# Designing a minibinder against a GyrI-like protein

The target is a GyrI-like domain-containing protein from an unclassified Rhodoblastus, and the sequence used may cover just one domain of it.

Target sequence: MLEAMEIVDMADFDVALIPVEVEAARIRDVMGSTLAELRAAVAAQGIAADGPWLTHHWRQPGEKFLFDLCLPTPRPVAATGRIRPGVISAARIARCHYVGDYSGLPGAWTAFSSWVAAQGVKTRADFWEIYLCGPASGLPPQEWRTELVKPLD

Starting binder, 68 residues: DDEEEEELEALLEKLYNKLMQVFYDFMENGEEGKEFENDEEFKEYVREIVREWREVLRRLERRRRRRR

Structure prediction before any mutation:
Amino acid sequence: MLEAMEIVDMADFDVALIPVEVEAARIRDVMGSTLAELRAAVAAQGIAADGPWLTHHWRQPGEKFLFDLCLPTPRPVAATGRIRPGVISAARIARCHYVGDYSGLPGAWTAFSSWVAAQGVKTRADFWEIYLCGPASGLPPQEWRTELVKPLD
Amino acid sequence: DDEEEEELEALLEKLYNKLMQVFYDFMENGEEGKEFENDEEFKEYVREIVREWREVLRRLERRRRRRR
């Protein structure tokens, strides 16, 4: 179920991130405990990062997945191991919420992309998903909530 | 517009969606919730998607060149 499709201005925000570039067939080899690693590293620096995590995909996948696994932070982290400070830059964006399990996300992107195209705007190649409520919530999958974001030109 | 080019573009989007579903299946089910009996079976499934994606791209590029 898609909700709240809109075009808005988004401000900059700091993230702690782990960059992922991996052949598509190896995605499970890389994704293991990556989020837990990121959370632990941020906490070890004394930074409270209680917000939802997100994935920032630089383009649609093909031979490789190419994305940053991100955790919003109130201030920049120090780089350590594969954790890096980053900024999700200010942009005009299209956004919506998808409510449901993750099997519905491809269809949600198709419907959302059709809506964005109907607005007559130019879009960038990148996109992100913000996992407002997911498997870790303990809620039923039909109650999960993912924010879909498409930056505009 | 050429109907064949439109069909190839739709197939390409379907293949992108299959790749994203691979990513989502992991996020939803973790390492334990596989529909594949072993890691090699999973990797071959994904490699087949990528092979098909390459072929669709090749056909689309060749058709666009012939139109120039």
């Amino acid at each position: 179920m898609l909700e709240a499709m809109e075009i808005v201005d988004m401000a900059d925000f700091d993230v702690a991130l782990i960059p992922v570039e991996v052949e598509a067939a190896r995605i499970r080899d890389v994704m293991g405990s990556t989020l837990a690693e990121l959370r632990a590293a941020v906490a070890a620096q004394g930074i409270a990062a209680d917000g939802p995590w997100l994935t920032h995909h630089w383009r649609q996948p093909g031979e490789k997945f190419l994305f940053d696994l991100c955790l919003p932070t109130p201030r920049p982290v120090a780089a350590t191991g594969r954790i890096r400070p980053g900024v999700i830059s200010a942009a005009r964006i299209a956004r919506c919420h998808y409510v449901g399990d993750y099997s519905g996300l491809p269809g949600a992107w198709t419907a959302f992309s059709s809506w964005v195209a109907a607005q007559g705007v130019k879009t960038r190649a990148d996109f992100w998903e913000i996992y407002l409520c997911g498997p870790a919530s303990g809620l039923p999958p039909q109650e999960w909530r993912t924010e879909l974001v498409k930056p505009l030109d | 517009d050429d109907e064949e080019e439109e069909e190839l573009e739709a197939l390409l989007e379907k293949l992108y969606n299959k790749l994203m579903q691979v990513f989502y299946d992991f996020m939803e089910n973790g390492e334990e919730g596989k529909e594949f009996e072993n890691d090699e079976e999973f990797k071959e499934y994904v490699r087949e998607i990528v092979r098909e994606w390459r072929e669709v791209l090749r056909r689309l590029e060749r058709r666009r060149r012939r139109r120039r």

The target's site includes strand residues such as His57, Phe65, Phe67 and Glu129. Around them lie helical stretches containing Arg28 and Pro106, and loops containing Ala25, Pro61 and Pro135. The binder meets this surface with two helices and their connecting loop.

All structures and outcomes here are computed predictions, untested by experiment. Each variant is built on and compared with the running best, initially the starting binder. Replacements are always in the binder.

## The edges of the site

What follows from Val46Thr/Arg47Gln in the second helix? Val46 rests on the target's Ala24 and Ala25, while Arg47 only grazes Ala25.

Result: The pair is expected to reduce affinity greatly and is dropped. Thr46 keeps target Ala25 but loses Ala24, and Gln47 remains peripheral. A hydroxyl may suit this small nonpolar patch less than valine's methyl, though neither replacement is tested alone.

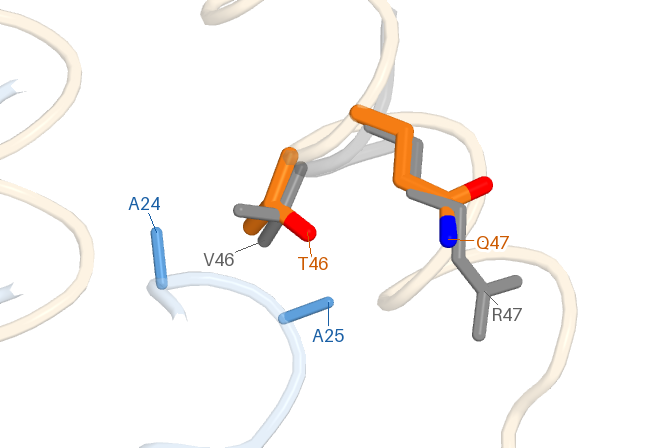
Val46Thr/Arg47Gln beside target Ala24 and Ala25, with old side chains gray, new ones orange and target residues blue. In every panel, a dashed line is a polar contact in that particular model; some don't hold up in repeat predictions, and the text doesn't count them.

How does Glu28Lys/Gly30Asp in the first helix fare? Glu28 touches the target's Trp144 and hydrogen-bonds to its Tyr102 backbone, but lies near the like charge of Asp101. Gly30 has no steady contact.

Result: This variant is predicted to boost binding and becomes the running best. Lys28 stays against target Trp144, giving up the hydrogen bond but removing the repulsion. Asp30 hydrogen-bonds to the target's backbone from Ser33 to Leu35 and to the Thr34 side chain. Either change could explain the gain.

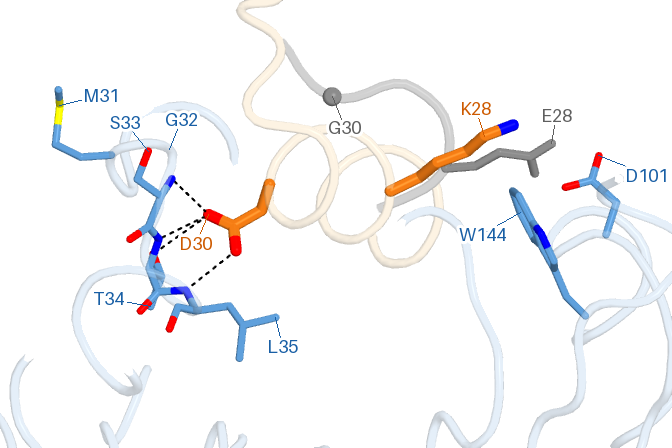
Glu28Lys/Gly30Asp with target Gly32 to Leu35, Asp101 and Trp144.

What does Asp30Gln/Glu31Trp/Arg54Lys do? Asp30 makes the hydrogen bonds just described, Glu31 lies against the target's Trp53 and Pro135, and Arg54, in the second helix, pairs with target Glu63.

Result: Binding is predicted to diminish, so the running best stands. Lys54 keeps the salt bridge and Trp31 also reaches target Leu35 and Ala136, but Gln30 merely brushes Gly32. The extra aromatic surface may not make up for the lost hydrogen bonds.

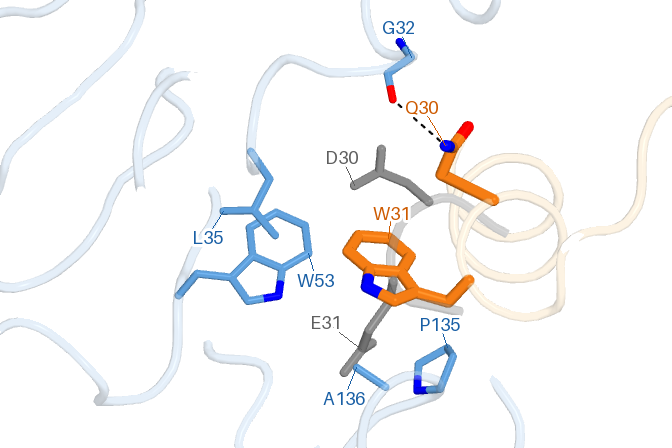
Asp30Gln and Glu31Trp near target Gly32, Leu35, Trp53, Pro135 and Ala136, with the old binder laid onto the new pose.

What is the effect of Phe42Lys/Arg47Trp/Arg54Lys, all in the second helix? Phe42 covers the target's Ile27 and Arg28, Arg47 skims its Ala25, and Arg54 pairs with its Glu63.

Result: The combination is predicted to be harmful and is set aside. Trp47 settles on target Ala25 and Lys54 retains the salt bridge, but Lys42 finds no steady partner. An aromatic ring can lie against arginine, whereas lysine brings a like charge, making position 42 a plausible cause.

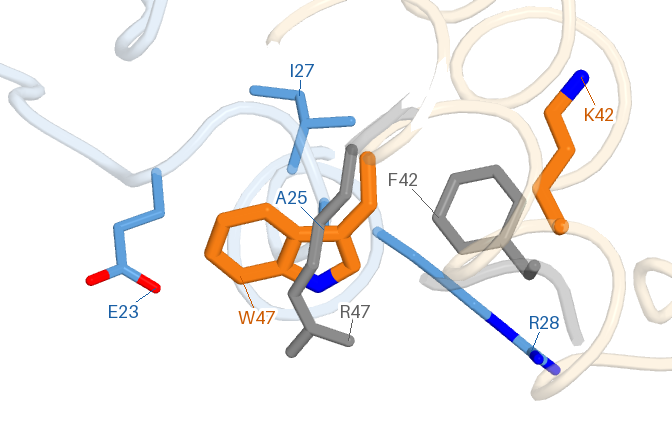
Phe42Lys and Arg47Trp near target Glu23, Ala25, Ile27 and Arg28.

How does the first helix respond to Asn17Pro/Glu31Lys? Asn17 touches the target's Pro106, and Glu31 its Trp53 and Pro135.

Result: These replacements are expected to reduce affinity, and neither is kept. Pro17 hardly reaches target Pro106, and Lys31 has no lasting contact. Proline also lacks the amide hydrogen that a helix uses, so backbone distortion may add to the loss.

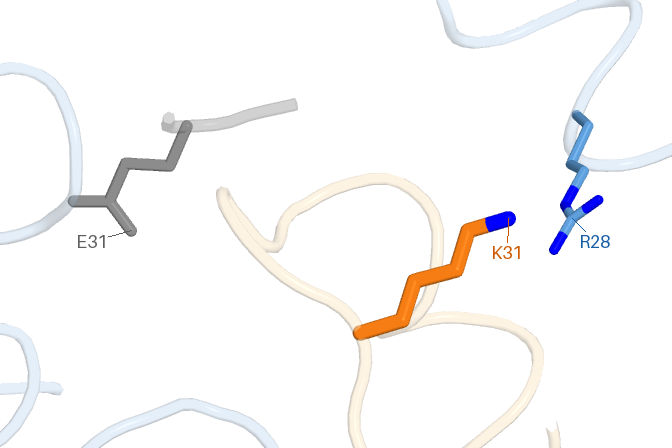
Glu31Lys with target Arg28, the old binder laid onto the new pose.

What happens with Met20Leu/Glu32Gln/Phe42Thr? In the first helix, Met20 contacts the target's Pro61 and Phe127, and Glu32 its Pro135. Phe42 covers target Ile27 and Arg28.

Result: Predicted binding diminishes sharply, and the variant is discarded. It cannot be placed reliably on the target, so its contacts offer no explanation. Branched leucine may fit less well than flexible methionine, and threonine has far less surface than phenylalanine.

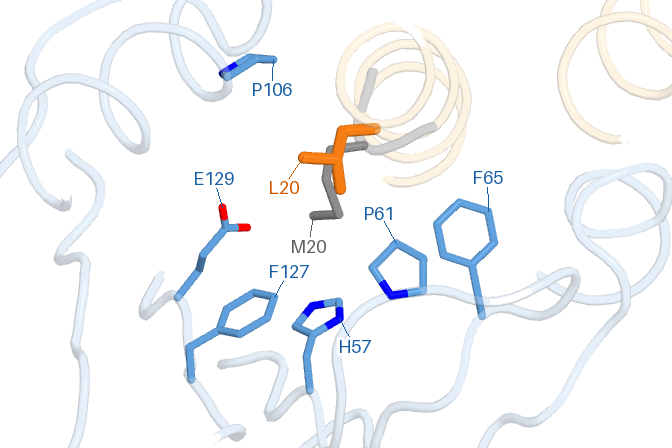
Met20Leu among target His57, Pro61, Phe65, Pro106, Phe127 and Glu129.

Where does Glu31Ser/Glu37Leu lead? Glu31 touches the target's Trp53 and Pro135, while Glu37, in the connecting loop, hydrogen-bonds through its backbone to target Arg28.

Result: The pair is predicted to be harmful, leaving the running best unchanged. Leu37 preserves the backbone bond, but Ser31 reaches only target Pro135. Serine may be too short, and losing two acidic groups may weaken attraction to the target's Arg28.

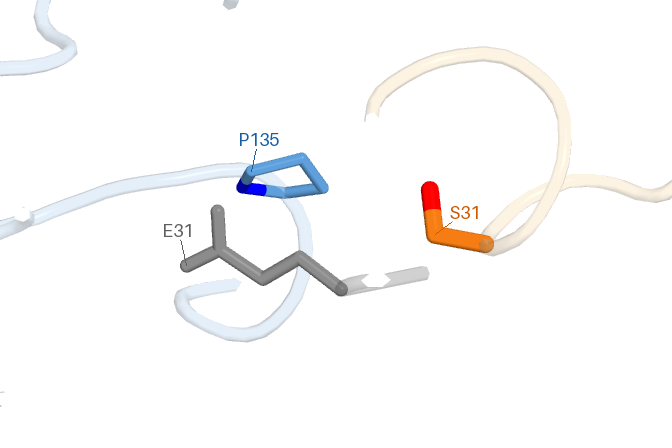
Glu31Ser beside target Pro135, with the old binder laid onto the new pose.

## The first helix over the target's strands

What comes of Leu19Asp/Phe23Lys? Leu19 lies on the target's Pro61 and Gly62, and Phe23 sits among its Thr55, His57, Phe65 and Phe67.

Result: This is expected to reduce affinity severely and is not carried forward. No dependable binding arrangement emerges. The likely reason is that both charges would have to shed water against a largely nonpolar surface.

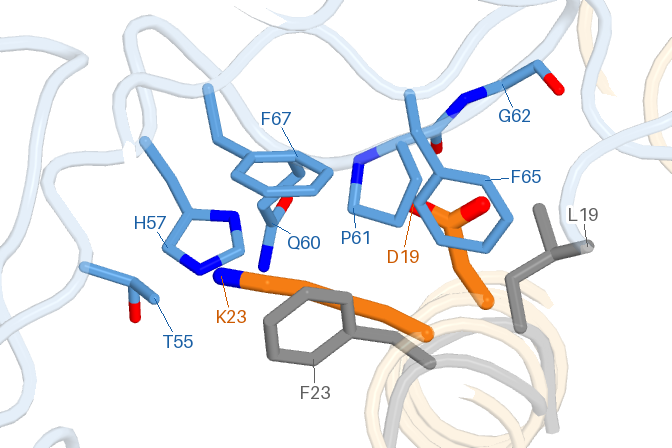
Leu19Asp/Phe23Lys near target His57, Pro61, Gly62, Phe65 and Phe67, with the variant laid onto the earlier design's pose.

How does Met20Arg/Gln21Arg/Lys43His compare? Met20 contacts the target's Pro61 and Phe127, and Gln21 brushes its Tyr102, Ser103 and Pro106. Lys43, in the second helix, touches target Ala25 and pairs with Asp29.

Result: The set is predicted to be very harmful and is dropped. Arg20 trades methionine's partners for target Pro106 and a hydrogen bond to Gln60, while Arg21 stays marginal. His43 bonds to the target's Ala25 backbone but loses the salt bridge. The new hydrogen bonds seem poor compensation.

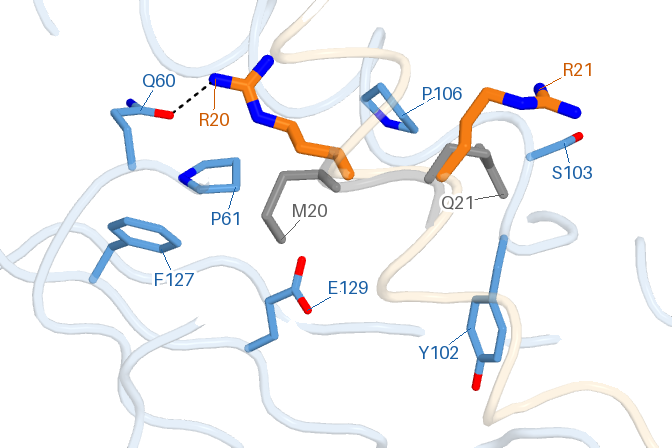
Met20Arg and Gln21Arg near target Gln60, Pro61, Tyr102, Ser103, Pro106 and Phe127.

What does Tyr24Arg/Phe42Leu change? Tyr24 lies against the target's Tyr102, Leu105 and Pro106 and hydrogen-bonds to its Glu129. Phe42 covers target Ile27 and Arg28.

Result: Binding is predicted to diminish greatly, so the running best stays. Arg24 forms a salt bridge with target Glu129 but loses Pro106, and Leu42 keeps only Arg28. Burying a charge may cost more than the bridge returns, or the missing ring at 42 may be responsible.

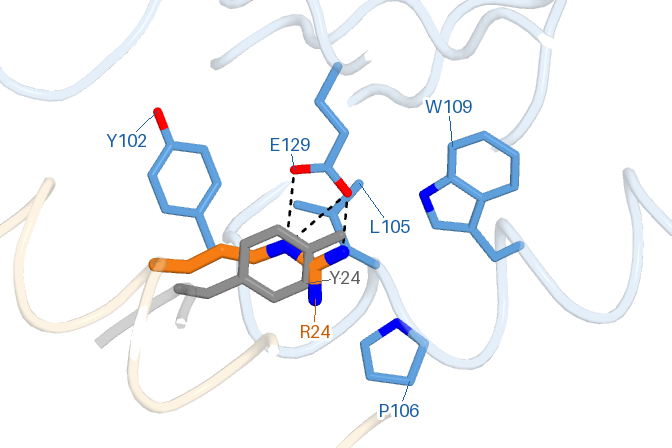
Tyr24Arg among target Tyr102, Leu105, Pro106, Trp109 and Glu129.

What about Tyr24Met/Phe26Met? Tyr24 has the same partners, including target Glu129, and Phe26 touches the target's Ile27 and Val30.

Result: The pair is predicted to be harmless but no improvement, and is not adopted. Met24 contacts target Tyr102, Leu105 and Tyr131 without the Glu129 hydrogen bond, and Met26 contacts Ile27, Arg28 and Met31. Flexible nonpolar chains can apparently stand in for both rings.

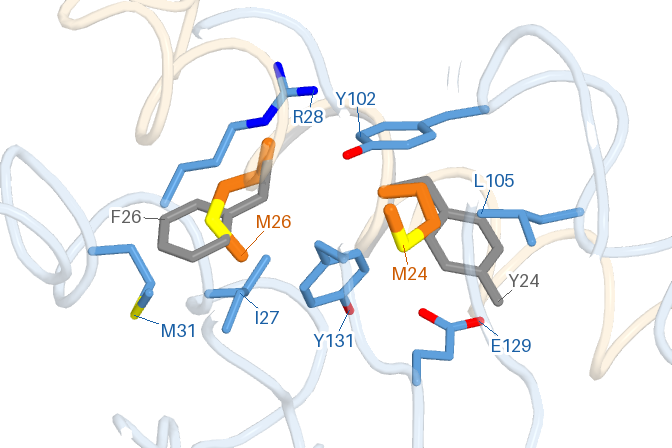
Tyr24Met/Phe26Met with target Ile27, Arg28, Met31, Tyr102, Leu105, Glu129 and Tyr131.

How does Met20Val/Phe23Leu turn out? Met20 reaches the target's Pro61 and Phe127, and Phe23 its Thr55, His57, Phe65 and Phe67.

Result: It is expected to reduce affinity steeply and is discarded, with no trustworthy placement on the target. Valine is shorter than methionine and less favorable in helices, but this variant cannot separate its effect from leucine's.

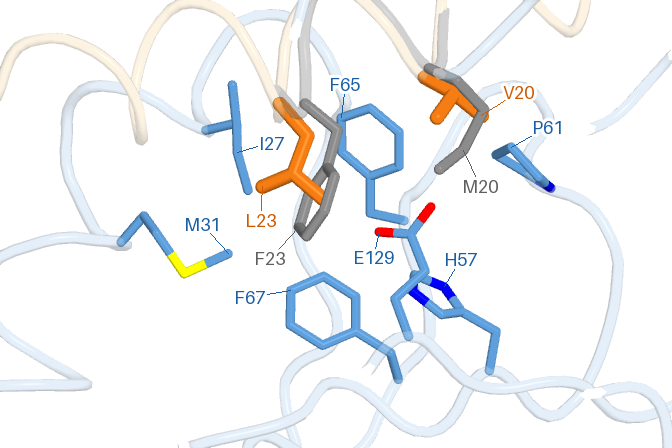
Met20Val/Phe23Leu among target Ile27, Met31, His57, Pro61, Phe65 and Phe67.

How does Tyr16Gln/Phe23Leu turn out? Tyr16 rests on the target's Gln60 and Pro61, and Phe23 occupies the patch around target Phe65 and Phe67.

Result: This pair is predicted to be helpful and becomes the running best. Gln16 touches only target Gln60, and Leu23 contacts Ile27, Phe65 and Phe67. The binder's Met20 now reaches target His57 too, so the helix may seat better. Leucine's acceptability here points to Val20 as the likelier problem in the previous variant.

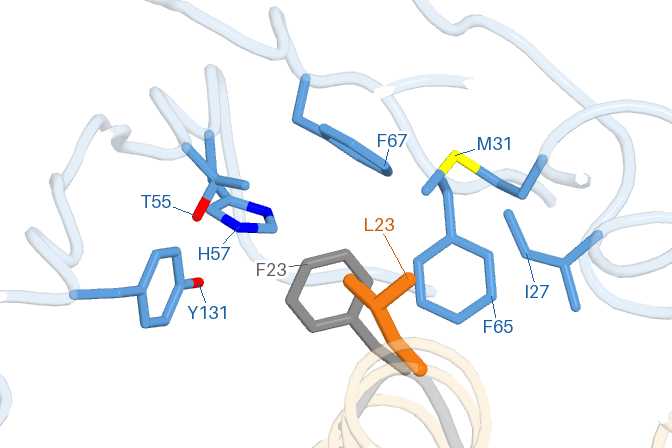
Phe23Leu among target Ile27, Met31, Thr55, His57, Phe65, Phe67 and Tyr131.

What follows from Met20Trp/Glu31Tyr? Met20 contacts the target's His57, Pro61 and Phe127. Glu31 touches target Trp53 and Pro135, and hydrogen-bonds to that tryptophan and the Ala136 backbone.

Result: The variant is predicted to diminish binding and is not kept. Trp20 retains methionine's partners and hydrogen-bonds to target Gln60, while Tyr31 keeps only Pro135. The lost bonds at 31 may be the cost, although crowding at 20 is also possible.

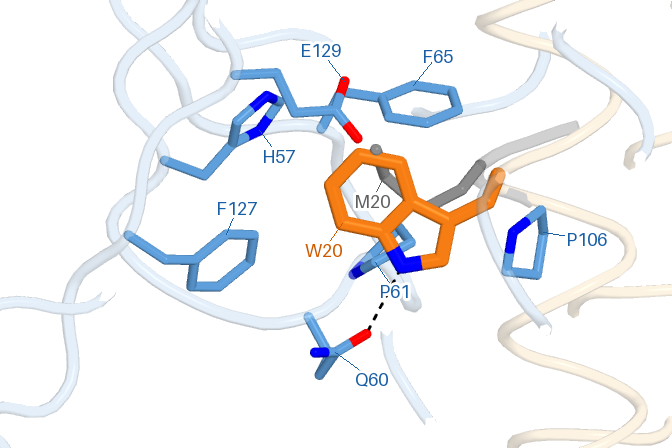
Met20Trp among target His57, Gln60, Pro61, Phe65, Pro106, Phe127 and Glu129.

## The first helix and the target's aromatic residues

What is the effect of Met27Ile/Asn29Asp/Arg68Gln? Met27 lies against the target's Trp53 and Tyr131. Neither Asn29 nor the terminal Arg68 has a steady contact.

Result: The set is expected to enhance affinity and becomes the running best. Ile27 keeps the same partners, and Asp29 and Gln68 remain out of steady contact, so the replaced residues' contacts do not explain the gain. Elsewhere, the binder's Gln21 and Val22 gain hydrogen bonds involving backbone atoms, with target Tyr102 and Arg28 respectively, perhaps through a small shift of the helix.

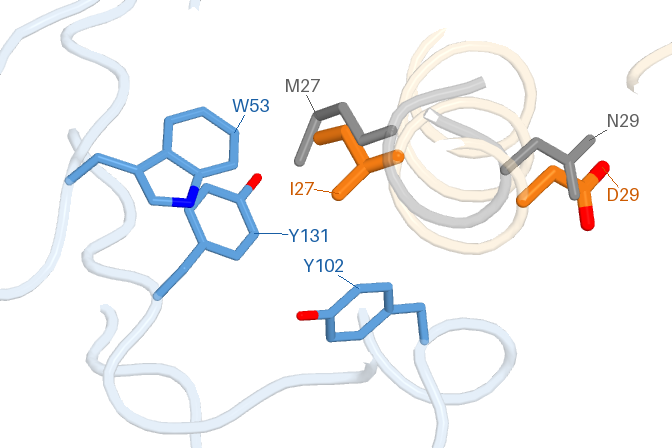
Met27Ile and Asn29Asp with target Trp53, Tyr102 and Tyr131.

What does Tyr24Gln/Glu35Pro/Trp53His do? Tyr24 touches the target's Leu105 and Pro106 and hydrogen-bonds to its Glu129. Glu35, in the loop, has no steady partner, and the binder's Trp53, in the second helix, rests on target Gly62 and Glu63.

Result: Predicted affinity is essentially unchanged, and the running best stands. Gln24 keeps target Leu105 and the Glu129 bond, Pro35 makes no steady contact, and His53 keeps Gly62. Neither large ring seems essential.

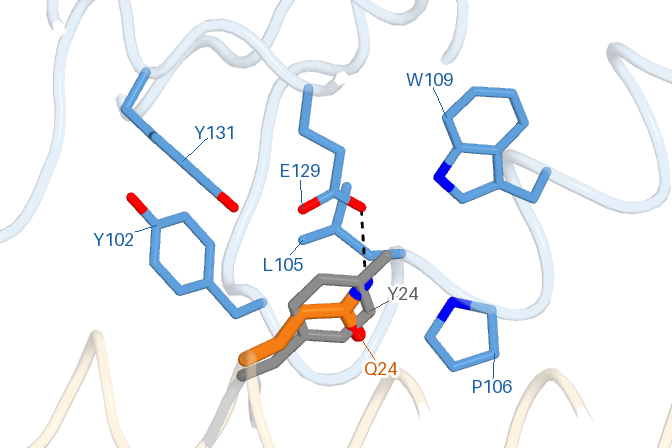
Tyr24Gln among target Tyr102, Leu105, Pro106, Trp109, Glu129 and Tyr131.

How does Leu23Phe/Tyr24Gln compare? Leu23 contacts the target's Met31, Phe65 and Phe67, and Tyr24 its Leu105, Pro106 and Glu129.

Result: The pair is predicted to be neutral and is not adopted. Phe23 regains target Thr55 and His57 and trades Met31 for Ile27, while Gln24 again bonds to Glu129. This patch seems to accept either leucine or phenylalanine.

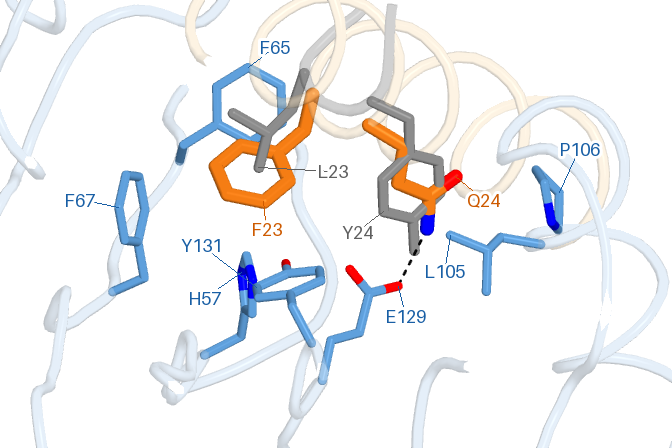
Leu23Phe/Tyr24Gln with target His57, Phe65, Phe67, Leu105, Pro106, Glu129 and Tyr131.

## The whole interface

The overall best design carries Tyr16Gln/Phe23Leu/Met27Ile/Glu28Lys/Asn29Asp/Gly30Asp/Arg68Gln. It is predicted to bind far better than the starting binder, with a confidently modelled interface.

Final sequence: DDEEEEELEALLEKLQNKLMQVLYDFIKDDEEGKEFENDEEFKEYVREIVREWREVLRRLERRRRRRQ

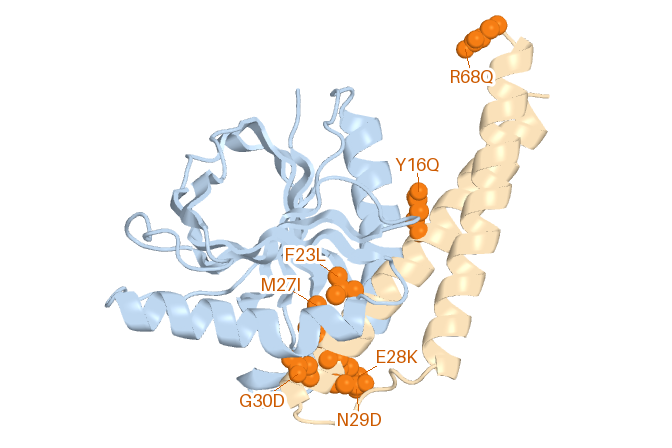
The final complex, with the target pale blue, the binder pale orange and side chains that differ from the start as orange spheres.

Because replacements always come in groups, the preferences at single positions are inferences. The predictions favor a nonpolar face on the binder's first helix: Leu19 on target Pro61 and Gly62, Met20 against His57, Pro61 and Phe127, leucine or phenylalanine at 23 on Phe65 and Phe67, and Ile27 against the target's Trp53 and Tyr131. Position 24 accepts tyrosine, methionine or glutamine beside target Leu105, and position 26 accepts phenylalanine or methionine.

At the edges, they favor binder Lys28, which in the final model pairs with target Asp101, and Glu31 beside target Pro135. Asp30 is retained, though its early hydrogen bonds do not persist. On the second helix, they favor Phe42 against target Arg28, Val46 on Ala24 and Ala25, and Lys43 and Arg54 paired with the target's Asp29 and Glu63.

The predictions argue against charges at binder positions 19, 20, 23 and 24, proline at 17, and threonine at 46. Every variant that replaces Met20, Glu31 or Phe42 is predicted to bind less well, so these are best preserved.